# Nanobody design against an Actinomycetes ester cyclase

The target is an ester cyclase from Actinomycetes.

Target sequence: MGDPGGPKHGIPAALEFYRQLCKDFRAEKEERTHTYYSEDAVTIENAMTGTVPNSFMGLPGNGRRISFRILHVFEFRDGRISRENVWLDGASIVAQLTAPAQAG

Starting nanobody, numbered sequentially along the chain: QVQLVQSGGGLVQAGGSLRLSCAASVRIDDLLYIGWYRQAPGKQRELVADILHDGGRNYADSGKGRFTISRDNAKNTVYLQMNRLKPEDTAVYYCHAEYTPRPRDEAWGQGTQVTVSS

Predicted starting complex, target first:
């Protein structure tokens, strides 16, 4: 927080969300799978694979390996990022983290 | 207009390491993404790695596990650390950034030769 007016063109919540994600989720693979351009926004889909050593989204991970998609939406105004948001595939994550460890 | 100035590169023996640097004329946290491509003689330019505005990273398979992209926002600089270099990593490496989607506005660095000898 060095700038009195806050981060330029970014959205602090999205940056903080990604910081927390990196703390909870040990990524093994991060791949950009799709990029969608609209007039004033770019949507980027990444495929994530990795482990959850402790907890994620309030659920115990116990070192489980999960895969999920994450969407980054960047909005532009006057050629600069004016808003950004991040969505993840929450239903899939919950299903993977709550599944029996030795489902058979 | 964004300008990207590269440094680093050179000749190294196989198994060695190099760090490439790319300094931007604007704050790199104003860019959609910034990263690296490379082009070997007779081949198409290919992505090596990039980093999104929010910190998301992408790595091509060819450098996976050996290359690390990072940024220093205070210096407006992105780095590519290349370890365990192989002769097939020989190429001209280009820094690349995009900051607006429509019209698409992007910048390329001048290129840095990396040569890995056996």

All structures and binding effects described here are computed, not measured.

## CDR2, CDR3 and the target's strands

The first mutant changes binder His53 to Arg and Thr100 to Gly. His53, in CDR2, lies against target Phe74 and Ile81 and hydrogen-bonds to Glu84, while Thr100, in CDR3, touches target Gly79. With both adopted, the nanobody is predicted to bind more tightly, and this becomes the working design.

Arg53 keeps the hydrophobic contacts and forms a salt bridge with target Glu84, while Gly100 makes little contact. The pose shifts: binder Tyr33 gains hydrogen bonds to target Arg32 and Asn46, and binder Asp50 loses its salt bridge to that arginine. The new charge pair may help, but neither change is isolated.

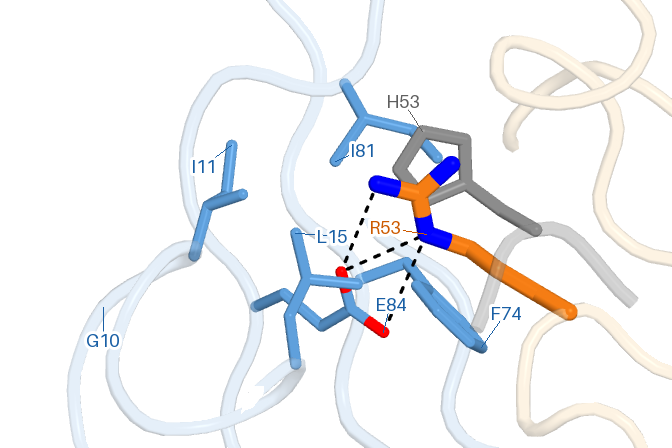
Binder His53 to Arg, with the old side chain gray, the new one orange, and target residues including Phe74, Ile81 and Glu84 blue. Each close-up shows one of several predicted models, with close polar atoms joined by dashes; the text goes by what most predictions agree on, which may be fewer bonds.

Next, binder Tyr33 goes to Asn and Asn58 to Ser. Tyr33, in CDR1, touches target Ile44 besides making its hydrogen bonds, and Asn58, in CDR2, bonds to the backbone of target Glu30. The predicted binding outlook is neutral, so the working design stays. Both shorter side chains only graze the target. The lost contacts may be worth little, or the changes may offset each other.

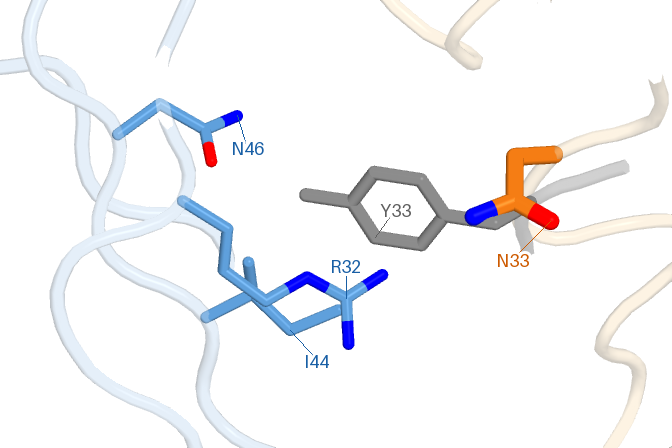
Binder Tyr33 to Asn, with target Arg32, Ile44 and Asn46.

A CDR3 mutant changes Pro101 to Asn and Arg102 to Tyr. Pro101 rests on target Asp40, Ala41 and Phe76, and Arg102 only brushes target Tyr37. Swapped into the working design, the pair is predicted to impair binding severely and is dropped. No reliable pose emerges, so contacts cannot say whether losing the rigid proline, replacing the charged arginine or the combination is responsible.

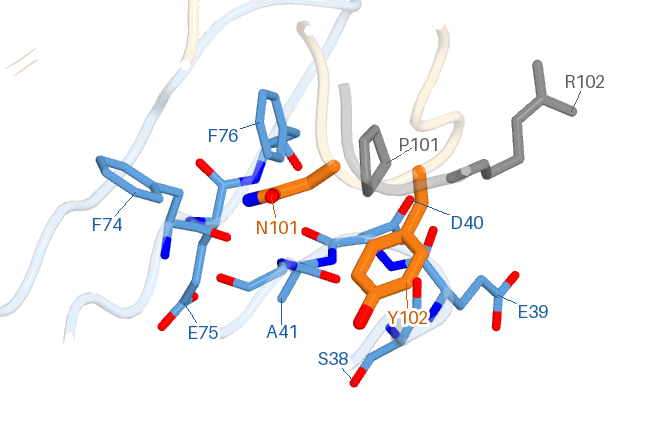
Binder Pro101 to Asn and Arg102 to Tyr, laid onto the earlier pose near target Glu39, Asp40, Ala41 and Phe76.

Binder Asp54 to Glu comes with Tyr99 to Phe. Asp54, in CDR2, touches target Tyr18, hydrogen-bonds to His72 and sits near the like charge of Glu30. Tyr99, in CDR3, hardly reaches target Phe76. The computed verdict is neutral, and neither is kept. Glu54 adds contact with target Ile70 and a hydrogen bond to Asn46, but binder Tyr33 loses its hydrogen bonds. These effects may cancel, and the two acids remain close.

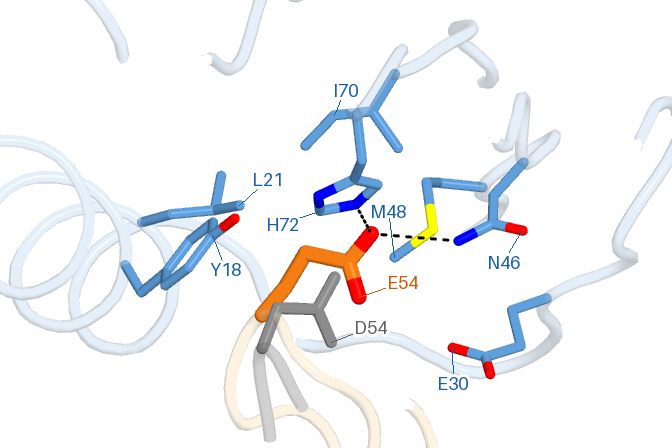
Binder Asp54 to Glu, with target Tyr18, Glu30, Asn46, Ile70 and His72.

Another mutant changes the same Asp54 to Leu, along with binder Gly100 to Phe. The glycine makes only glancing contact with target Val42 and Phe76. Predicted affinity decreases, and the working design stands. The complex cannot be placed with confidence. Leucine gives up a hydrogen bond and phenylalanine adds bulk to CDR3, either of which could be the cost.

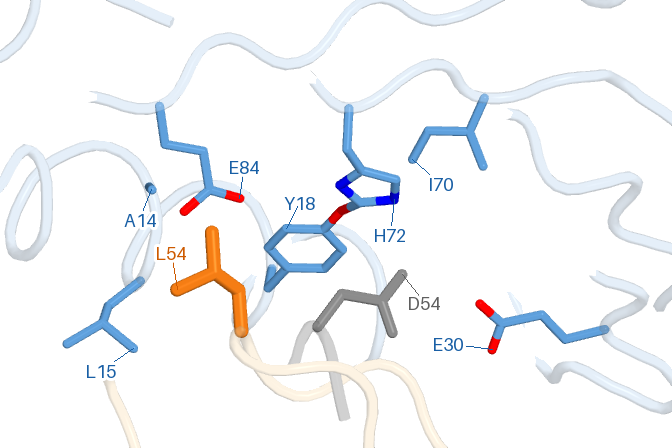
Binder Asp54 to Leu, with target Tyr18, Glu30 and His72.

Binder Asp54 to Ser is then paired with Leu32 to Val, a CDR1 position that lies on target Phe74 and Phe76. The double change boosts predicted affinity and is carried forward. Val32 keeps both aromatic partners, and Ser54 touches target Tyr18 and hydrogen-bonds to Glu30, although binder Tyr33 loses its hydrogen bonds. Replacing a repelling charge with a neutral hydroxyl is a plausible benefit, but the valine may contribute too.

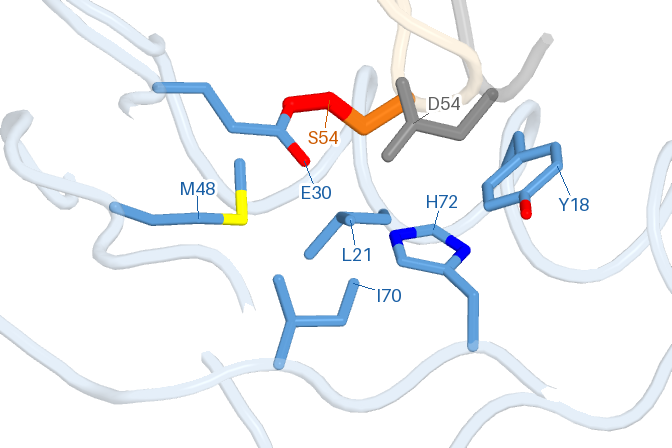
Binder Asp54 to Ser, with target Tyr18, Glu30 and His72.

## Around target Leu15, Phe74 and Phe76

Binder Asp29, in CDR1, lies against target Leu15 and is changed to Glu. With this change in place, the nanobody is expected to bind as before, so Asp29 stays. Glu29 leaves the leucine and only skims target Ile81. Neither acid is a natural partner for these hydrophobic side chains, which may be why the exchange matters little.

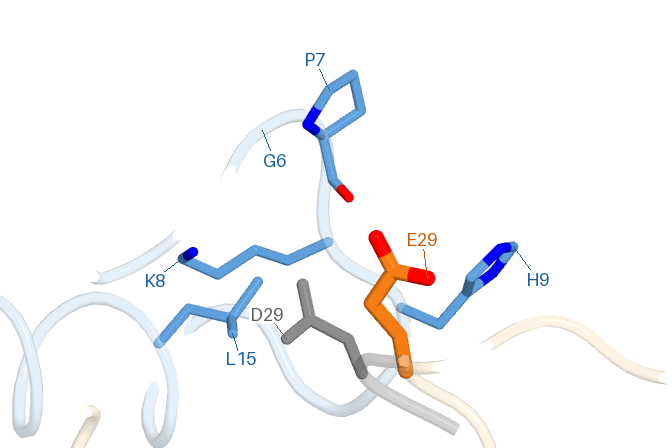
Binder Asp29 to Glu, with target Lys8, His9 and Leu15.

Binder Arg53 to Thr is tested alone. In the working design, the arginine contacts target Tyr18 and Phe74 and pairs with Glu84. The modelled binding outlook is negative, and the change is set aside. Thr53 retains only target Phe74. The pose shifts, restoring the salt bridge from binder Asp50 to target Arg32 but separating binder Ser54 from target Tyr18 and Glu30. A short, polar side chain probably covers this aromatic surface poorly.

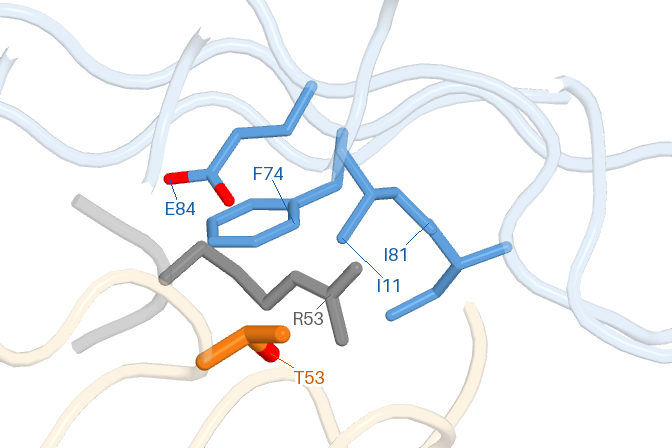
Binder Arg53 to Thr, with the old binder laid onto the new pose near target Ile11, Phe74, Ile81 and Glu84.

The next mutant changes binder Asp30 to Trp and Gly100 to Trp. Asp30, in CDR1, forms a salt bridge with target Arg80, while Gly100 still just grazes target Val42 and Phe76. Placed in the working design, the tryptophans sharply impair predicted binding and are discarded. There is no dependable pose to inspect, so a lost charge pair and crowding by the large rings are only possible explanations.

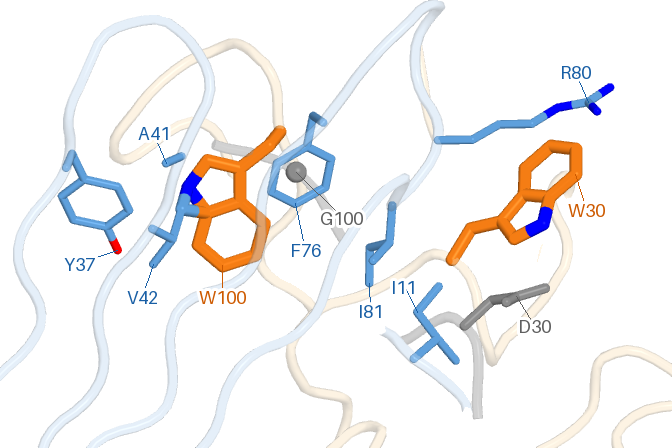
Binder Asp30 to Trp and Gly100 to Trp, with target Val42, Phe76 and Arg80.

Binder Arg53 to Glu and Gly100 to Pro together alter the partner of target Glu84 and the glycine near target Phe76. The computed verdict is a large loss, and neither is kept. The binding geometry is uncertain. Glu53 could repel the target acid that arginine attracts, and proline could deny CDR3 a backbone shape that glycine allows.

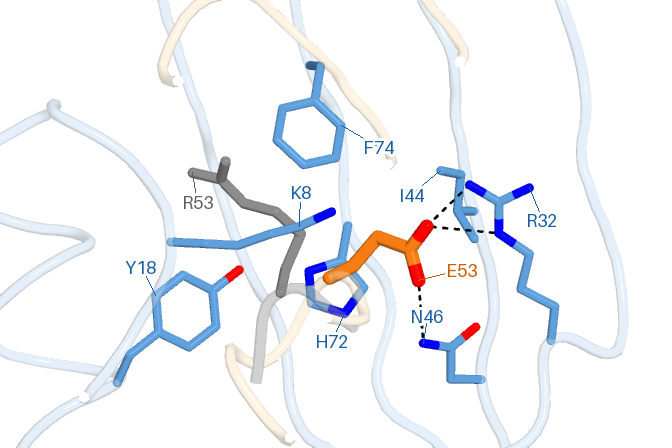
Binder Arg53 to Glu, with target Tyr18, Ile44, His72 and Phe74.

Binder Arg53 to Met puts a long, uncharged side chain at the position touching target Tyr18, Phe74 and Glu84. Predicted affinity is maintained, and the working design keeps Arg53. Met53 settles against target Ile44, His72 and Phe74, while binder Asn58 loses its bond to the target backbone. The salt bridge therefore looks dispensable when enough nonpolar contact replaces it, which threonine may be too small and polar to supply.

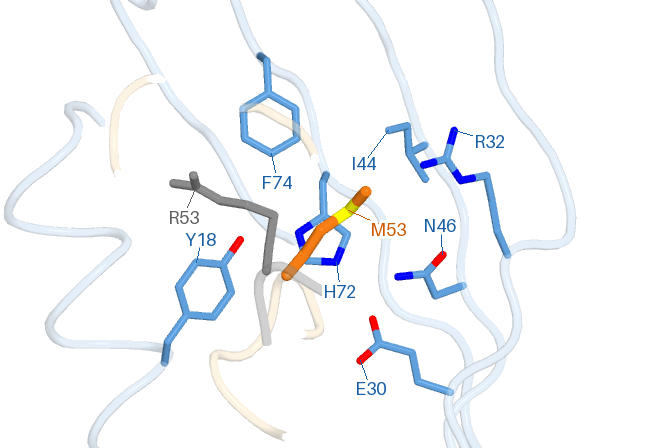
Binder Arg53 to Met, with target Ile44, His72 and Phe74.

## From target Glu30 to the Glu39 loop

Binder Leu52 to Lys is combined with Pro103 to Trp. Leu52, in CDR2, touches target Glu30, and Pro103, in CDR3, rests on target Tyr37. The pair compromises predicted affinity and is not retained. Each new residue has the same partner as the old one, and no salt bridge appears between the lysine and the glutamate. The contacts do not explain the loss.

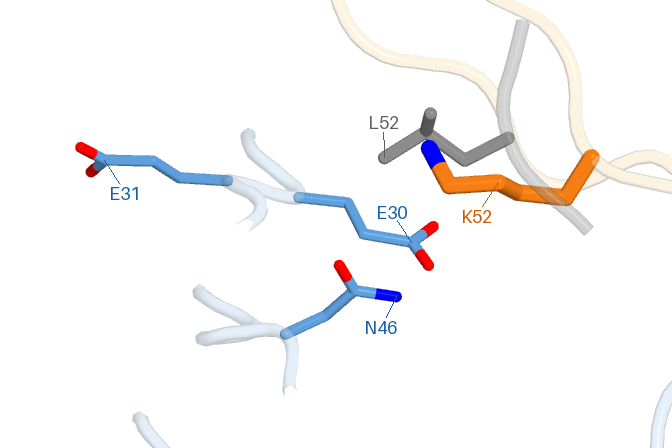
Binder Leu52 to Lys, with target Glu30, Glu31 and Asn46.

Another mutant changes binder Arg53 to Ile and Pro101 to Asn. The arginine meets target Tyr18, Phe74 and Glu84, and the proline meets target Asp40, Ala41 and Phe76. Once both are replaced, the nanobody is predicted to bind about as before, and the working design is unchanged.

Ile53 keeps target Phe74. Asn101 stays on target Ala41 and Phe76 and hydrogen-bonds to the backbone of Ser38 and Glu39, perhaps offsetting the lost salt bridge and a hydrogen bond lost by binder Ser54. Its tolerance here suggests that the earlier loss with Asn101 involves the accompanying Tyr102 or the different background.

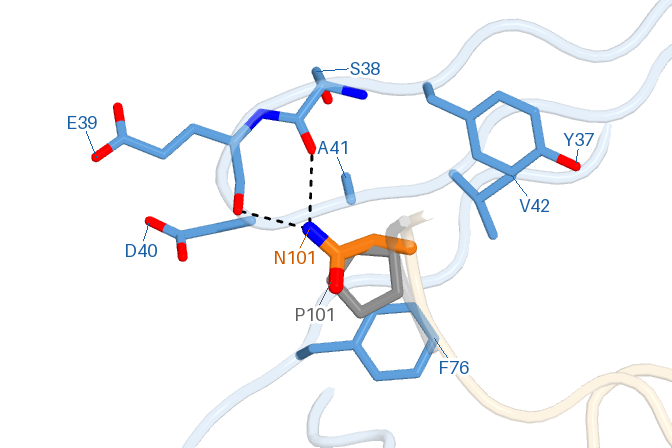
Binder Pro101 to Asn, with target Ser38, Glu39, Ala41 and Phe76.

Binder Asp29 to Leu comes with Gly56 to Leu. Asp29 touches target Leu15, while Gly56, in CDR2, scarcely meets target Glu30. The predicted binding outlook is positive, and both leucines join the working design. Leu29 gives target Leu15 a hydrophobic partner, Leu56 reaches target Ala27, Lys29 and Glu30, and binder Val32 gains target Val42. Added nonpolar contact is the likely benefit, though the share from each site is unknown.

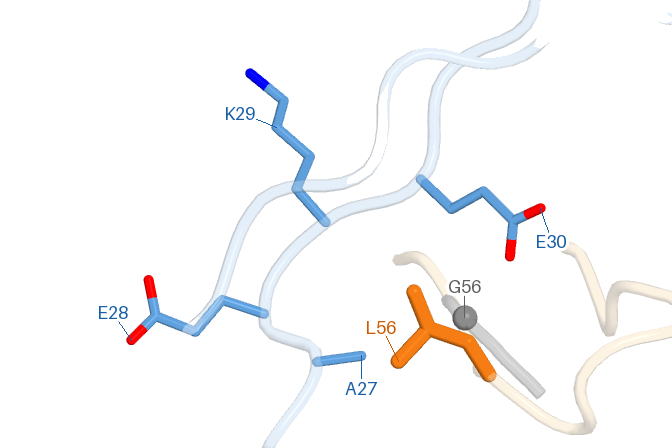
Binder Gly56 to Leu, with target Ala27, Glu28, Lys29 and Glu30.

Binder Asn58 to Ser is now tested alone, replacing the amide that bonds to the backbone of target Glu30. Swapped into the working design, it boosts predicted binding and is kept. Ser58 lies against target Glu31 and Arg32 in a shifted pose. Binder Asp50 regains its salt bridge to target Arg32, binder Tyr33 leans on that arginine, and binder Leu52 moves from target Glu30 to Ile44.

The smaller residue seems to allow better seating, despite some contacts lost elsewhere. Its earlier neutral result may reflect the simultaneous removal of Tyr33 or the other differences in that design.

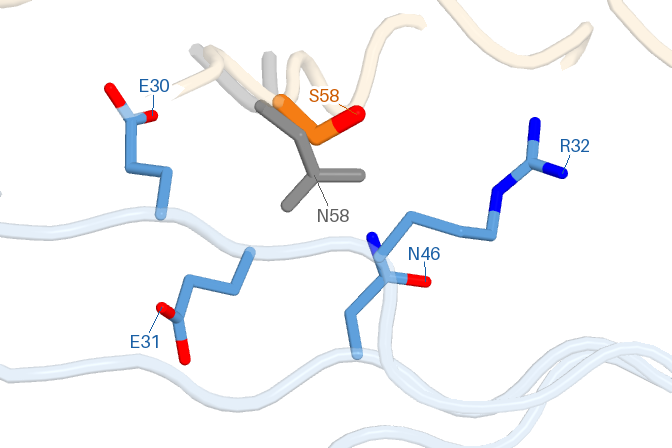
Binder Asn58 to Ser, with the old binder laid onto the new pose near target Glu30, Glu31 and Arg32.

## The target's helical side

The next mutant changes binder Ser54 to Lys and Ser58 to Ala. Ser54 now touches target Ala14 and hydrogen-bonds to His72, and Ser58 sits on target Glu31 and Arg32. The computed verdict is a large loss, so both serines stay.

Lys54 extends to target Leu15, Tyr18 and Glu84, and Ala58 touches target Glu30. As the pose shifts, binder Leu52 leaves target Ile44, binder Gly55 loses a backbone hydrogen bond to target Tyr18, and binder Asp50 nears the like charge of target Glu30. The long lysine may displace CDR2, although the alanine cannot be excluded.

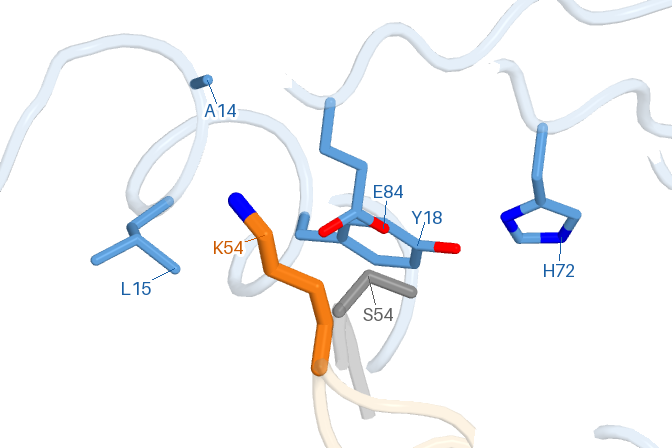
Binder Ser54 to Lys, with target Ala14, Leu15, Tyr18, His72 and Glu84.

Binder Leu29 to Gln is paired with Gly100 to Asp. The leucine contacts target Leu15, and the glycine lies at the fringe of target Val42 and Phe76. Predicted affinity falls steeply, and the mutant is dropped. No trustworthy pose is available, but both changes would bring polar groups toward hydrophobic surface. It also fits the losses in the other mutants that replace Gly100.

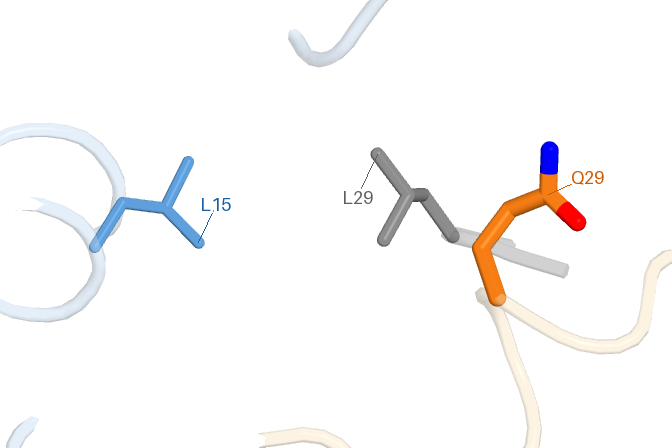
Binder Leu29 to Gln, with target Leu15.

Binder Leu31 to His comes with Arg53 to Lys. Leu31, in CDR1, has only slight contact with target Ile81, while Arg53 lies on target Ile11 and Phe74 and pairs with Glu84. The combination severely compromises predicted affinity and is not kept. Its pose is unresolved, so contacts offer no explanation. Lysine preserves the charge but lacks arginine's flat guanidinium group, and histidine might disturb the shape of CDR1.

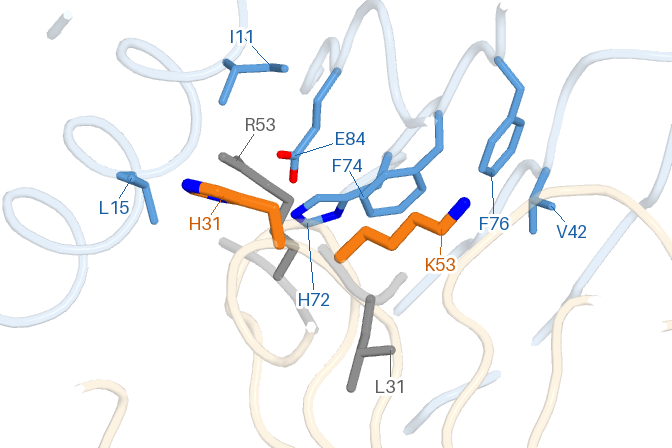
Binder Arg53 to Lys and Leu31 to His, laid onto the earlier pose near target Ile11, Phe74 and Glu84.

## The whole interface

The best design carries Asp29 to Leu, Leu32 to Val, His53 to Arg, Asp54 to Ser, Gly56 to Leu, Asn58 to Ser and Thr100 to Gly. It is predicted to bind far better than the starting nanobody, with a confidently modelled interface.

Final sequence: QVQLVQSGGGLVQAGGSLRLSCAASVRILDLVYIGWYRQAPGKQRELVADILRSGLRSYADSGKGRFTISRDNAKNTVYLQMNRLKPEDTAVYYCHAEYGPRPRDEAWGQGTQVTVSS

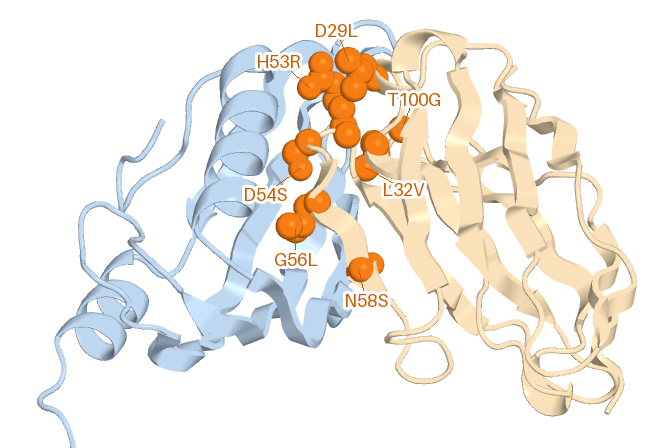
The final complex, with the target pale blue, the binder pale orange and the side chains that differ from the start as orange spheres.

The predictions favor hydrophobic coverage of the target's strands and neighboring helix. Binder Leu29 meets target Leu15, Val32 covers target Phe74 and Phe76, and Leu52 lies on target Ile44 and His72. Binder Leu56 ends up among target Tyr18, Asn46, Met48, Ile70 and His72. At binder position 53, they favor a substantial side chain against target Phe74: arginine adds a salt bridge to target Glu84, methionine does about as well, and threonine does worse.

Small polar residues are favored at binder positions 54 and 58, in a pose where Asp50 and Tyr33 engage target Arg32 and the backbones of Gly55 and Tyr59 bond to target Tyr18 and Glu30, respectively. In CDR3, Glu98 bonds to target Tyr37 and Pro101 rests against the target's Glu39 loop and Phe76.

The predictions argue against bulky residues, proline or aspartate in place of binder Gly100, and against lysine at binder positions 52 to 54 despite the nearby target acids. Both cautions come from paired changes, so the cost of each single change remains an inference.